Mutating a nanobody against a WYL domain protein

The target is a WYL domain-containing protein from Niabella soli, possibly just one domain of it. The nanobody's site spans a helix, neighboring strands and several loops.

Target sequence: MYNQFTKTHFGVSQNIDEKVYQIELEIDQVTGHYISLFFWHYDQRFELRKNKKFRMTFSCALNGELVGWVIQWMNNVRVVKPKALLTLVNKIHQECIDFNNHNPSLKHRTLFWKENAR

Starting nanobody: QVQLVESGGGLVQAGGSLRLSCAASGRGFSRRPMAWFRQAPGKEREFVAAVLPDGSTNYADSVKGRFTISRDNAKNTVFLQMNSLKPEDTAVYYCAARVVTEEDGYEVWENYWGQGTQVTVSS

Every structure and binding change here is computed rather than measured. Numbering runs sequentially along each chain, without an antibody scheme.

At the start, the nanobody's framework and CDR loops gather around target F39 and Y42, while CDR3 runs beside the target strand from R45 to L48. Each mutant is built on the parent sequence, meaning the best design so far, and compared with it.

Grafting P33→T and L52→S onto the parent sequence greatly loosens its predicted grip. Binder P33 in CDR1 rests against target F39, and L52 in CDR2 against target F38. Small polar side chains may be poor company for these rings, but the mutant has no reliable pose in which to check.

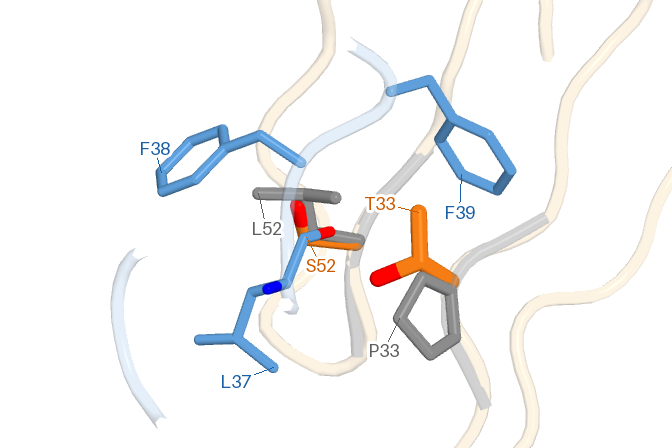
P33→T and L52→S overlaid on the parent's pose near target L37, F38 and F39, with old side chains gray, new ones orange and target residues blue. These views use one predicted model apiece and draw its polar contacts as dashes; some don't hold up in repeat predictions, and the text doesn't count them.

With A35→V, R98→G, D104→H and E107→Y, the nanobody is expected to bind far less strongly. In the parent, A35 touches target F39, E107 pairs with the backbone of target L48, and D104 has no steady partner. Binder R98 hydrogen-bonds to the backbone of target S36 and F38, which glycine has no side chain to do. That is a plausible cost, though the mutant's placement is uncertain.

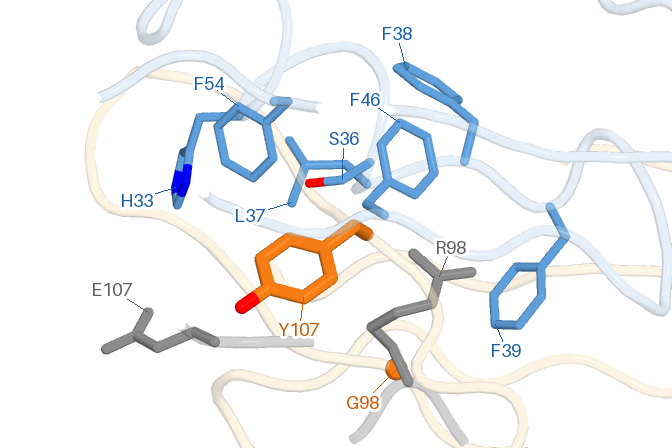
E107→Y and R98→G overlaid on the parent's pose, with target residues including S36, F38, F39 and F46.

If A50→S, G105→A, E110→D and N111→K are engineered in, the target is predicted to find a much looser partner. Binder A50 and N111 both touch target F39, N111 hydrogen-bonds to the backbone of target Y42, and E110 forms a salt bridge with target R45. The new contacts are unresolved, but a shorter acid and a long lysine could upset these polar pairings.

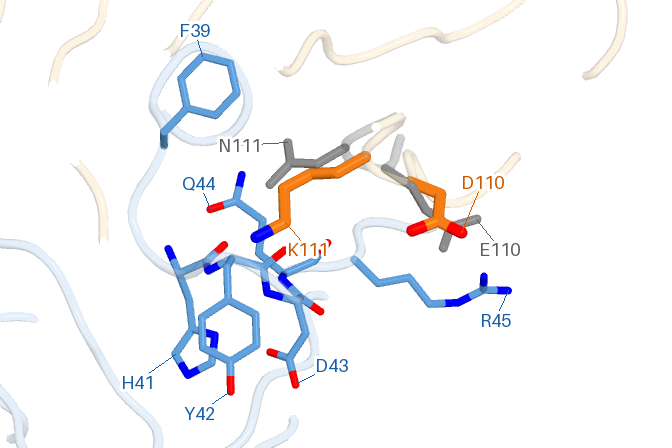
N111→K and E110→D overlaid on the parent's pose near target F39, Y42 and R45.

Due to N58→G and R98→Y, the modelled interaction is badly undermined. Glycine removes the CDR2 side chain that meets target Y2, and tyrosine probably cannot copy arginine's hydrogen bonds to the target backbone. With no dependable pose, either mutation could be responsible.

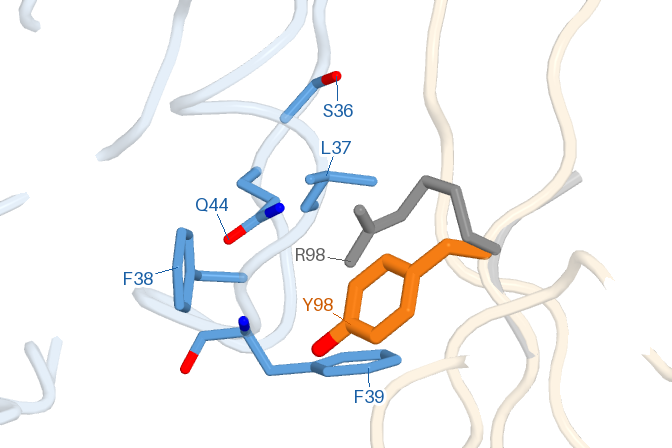
R98→Y overlaid on the parent's pose beside target S36, F38 and F39.

The sequence containing P33→L and Y106→T is predicted to bind far more loosely. Leucine is bulkier than the proline beside target F39, and threonine is much shorter than the tyrosine lying against target R49. Crowding or lost contact could explain the result, but the mutant cannot be placed with confidence.

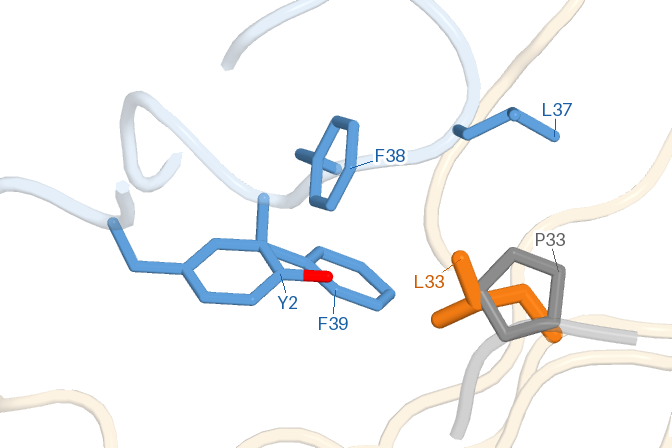
P33→L with target Y2, L37, F38 and F39.

In the mutant carrying S56→R, E107→R, E110→Q and N111→F, computed recognition is much poorer. Binder S56 has no steady contact to lose, but glutamine cannot keep the salt bridge to target R45, and phenylalanine lacks asparagine's hydrogen-bonding amide. The nanobody also becomes considerably more positive. No trustworthy pose emerges to separate these effects.

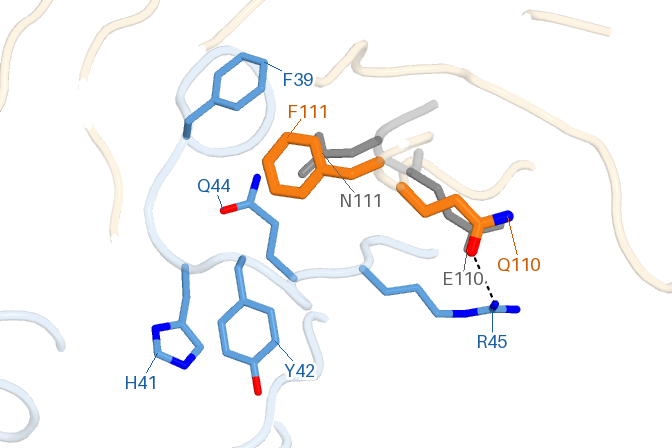
N111→F and E110→Q near target F39, Y42 and R45.

Introducing L52→I, R98→L, G105→Y and W109→F sharply weakens the predicted grip. Binder W109 lies against target F46, L48 and F54, and phenylalanine offers a smaller ring there. Leucine at 98 cannot donate side-chain hydrogen bonds to the target backbone, a likely penalty, although the pose is uncertain and no mutation is isolated.

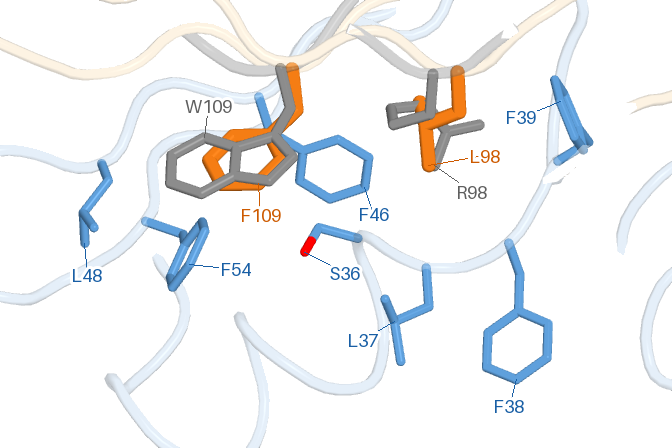
W109→F and R98→L with target S36, F38, F46, L48 and F54.

Edited by Y106→F and N111→R, the nanobody is expected to bind much less strongly. Binder position 106 loses only a hydroxyl, whereas 111 trades a compact amide beside target F39 and Y42 for a long, charged side chain. The latter looks more disruptive, though there is no reliable pose to confirm it.

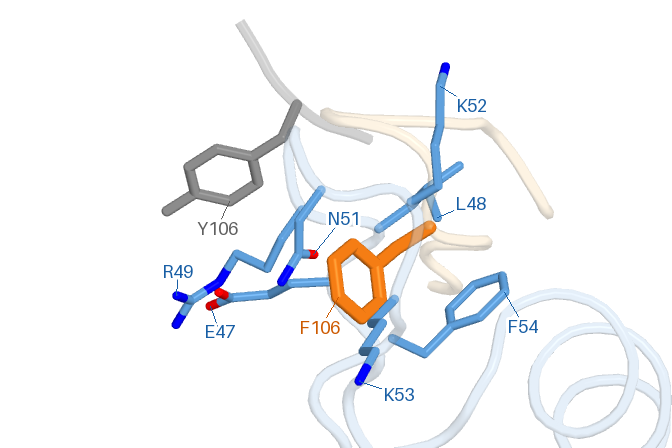
Y106→F overlaid on the parent's pose near target E47, L48 and R49.

With L52→G and Y106→E built in, the target meets a looser partner in the prediction. Binder G52 loses the contact with target F38, and framework F47 shifts from target Q4 to N3. The new E106 touches target E47, R49 and K50, bringing its negative charge close to that of E47. Both lost packing and repulsion may contribute. The starting nanobody remains the parent sequence.

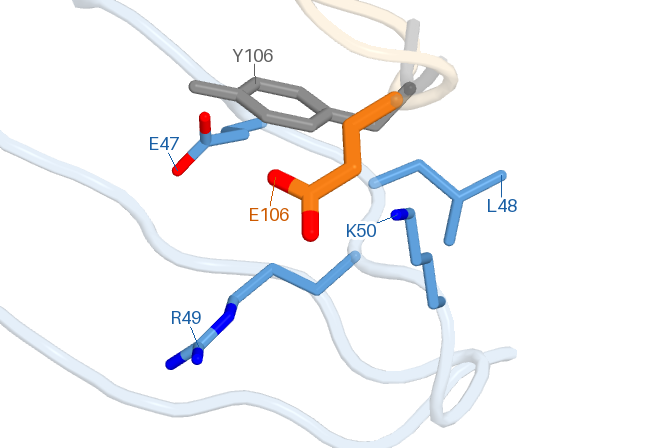
Y106→E beside target E47, L48, R49 and K50.

Through Y106→I and W109→Y, the modelled interaction is reinforced. Binder I106 keeps the contact with target R49 and adds one with E47, without bringing a charge. Binder Y109 retains the backbone hydrogen bond to target F46 and still lies against F46 and F54, but gives up L48. The smaller side chains may fit the strand better, though neither can be credited alone. Both are carried into the new parent sequence.

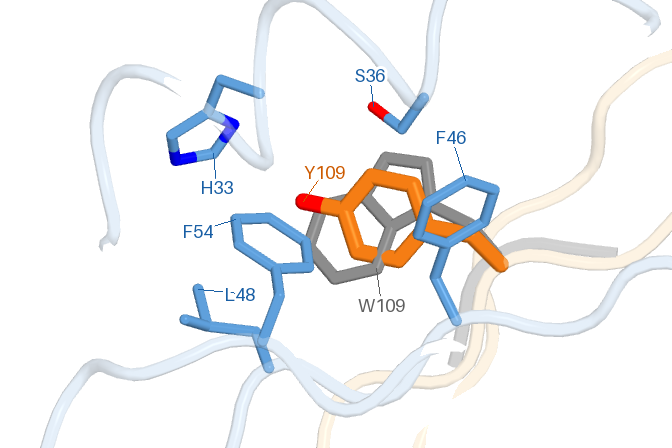
W109→Y among target H33, S36, F46, L48 and F54.

The sequence containing L52→V and E107→P is predicted to bind more loosely. Binder P107 preserves both the backbone hydrogen bond and the packing with target L48. The shorter V52 only grazes target L37 and F38, and binder R98 loses its contact with target F39. Thinner coverage of these rings may outweigh a new hydrogen bond from binder N111 to the backbone of target H41.

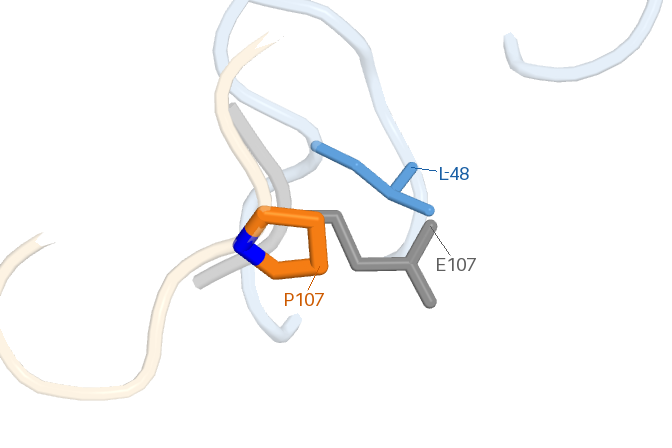
E107→P next to target L48.

In the G105→P and Y109→F mutant, computed recognition is poorer. Binder P105 just brushes target K50, as glycine does, and F109 keeps tyrosine's contacts with target F46 and F54. The contacts do not explain the drop, though proline might restrict the shape of CDR3.

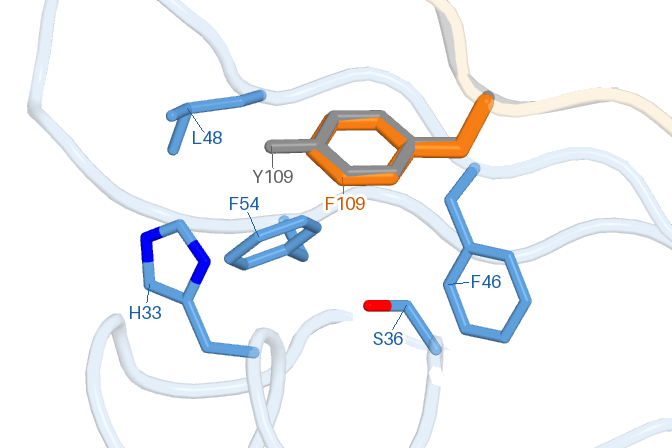
Y109→F among target H33, S36, F46, L48 and F54.

Grafting L52→Y, R98→K, Y109→F and E110→Q onto the parent sequence improves its predicted grip. Binder Y52 reaches both target F38 and F39, where leucine meets only F38. Binder K98 keeps the hydrogen bonds to the backbone of target S36 and F38, and now lies against F38 as well as F39. Fuller coverage of this aromatic pair is a plausible source of the gain.

Meanwhile, binder F109 shifts its packing from target F46 to H33 and S36, keeping F54 and the backbone bond to F46. Binder Q110 gives up the salt bridge and only skims target Q44 and R45, so that bridge is dispensable in this combination. Y109→F appears in the previous mutant too, which shows how little a grouped result says about any one member. All four mutations enter the parent sequence.

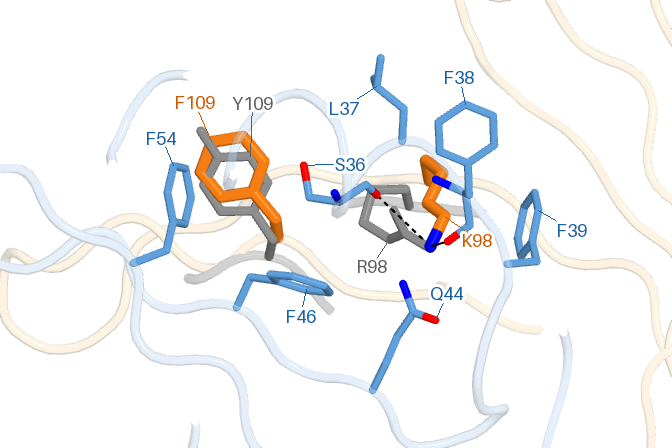
Y109→F and R98→K with target S36, F38, F39, F46 and F54.

If the nanobody takes Y52→L, I106→D, E107→L and F109→W, it is expected to bind far less strongly. Binder L52 loses target F39, and D106 sits near the like charge of target E47, although it forms a salt bridge with target K50. Binder L107 and W109 keep their backbone bonds and both add packing against target L48. These extra contacts do not rescue the mutant, perhaps because it again combines a smaller residue at 52 with an acid at 106.

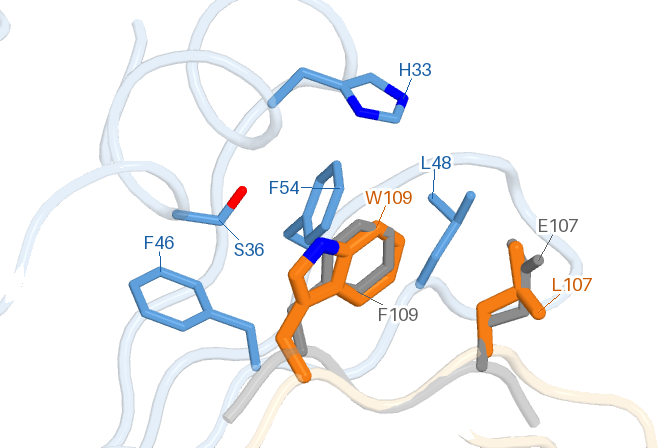
F109→W and E107→L near target H33, S36, F46, L48 and F54.

Engineering in K98→R and V108→E makes the nanobody a much looser predicted partner. Binder V108 rests on target R45, whereas E108 loses that contact and lies near the negative target E47. The salt bridge from binder E103 to target R45 also disappears. Binder R98 bonds to the backbone of target S36 but no longer F38, while binder Y52 gains a bond to the backbone of target F39. Since arginine serves at 98 in earlier parents, the new acid is the likelier cause.

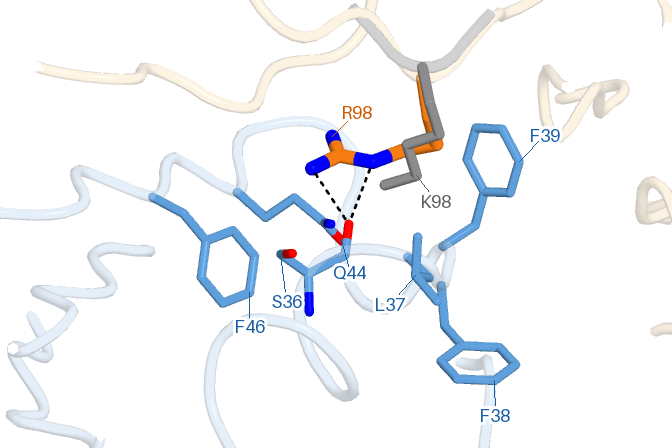
K98→R beside target S36, F38, F39 and Q44.

The best design overall carries L52→Y, R98→K, Y106→I, W109→F and E110→Q. It has a confidently modelled interface and is predicted to bind far better than the starting nanobody.

Final sequence: QVQLVESGGGLVQAGGSLRLSCAASGRGFSRRPMAWFRQAPGKEREFVAAVYPDGSTNYADSVKGRFTISRDNAKNTVFLQMNSLKPEDTAVYYCAAKVVTEEDGIEVFQNYWGQGTQVTVSS

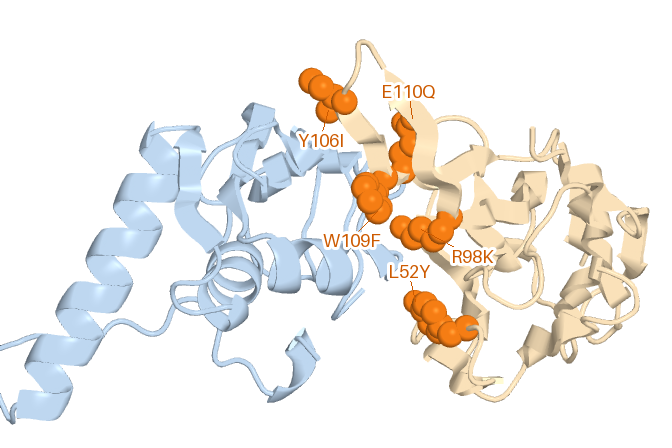
The final complex, with the target pale blue, the nanobody pale orange and side chains that differ from the start as orange spheres.

The predictions favor a binder that surrounds target F38, F39 and Y42. Compact P33, A35 and A50 and aromatic F37, F47 and W113 supply much of the binder's surface there, with its framework E44 and R45 also meeting target Y42. The preferred combination adds tyrosine at binder position 52, a long, positive hydrogen-bond donor at 98 and asparagine at 111.

Along the target strand, they favor backbone pairing through binder positions 107 and 109, an aromatic ring at 109, hydrophobic side chains at 106 and 108, and an acid at 103 to meet target R45. They argue against acids at 106 or 108 near target E47, shrinking position 52, removing the charge at 98, and replacing P33, G105 or N111. Because every mutant changes several residues, each of these preferences is an inference from combinations.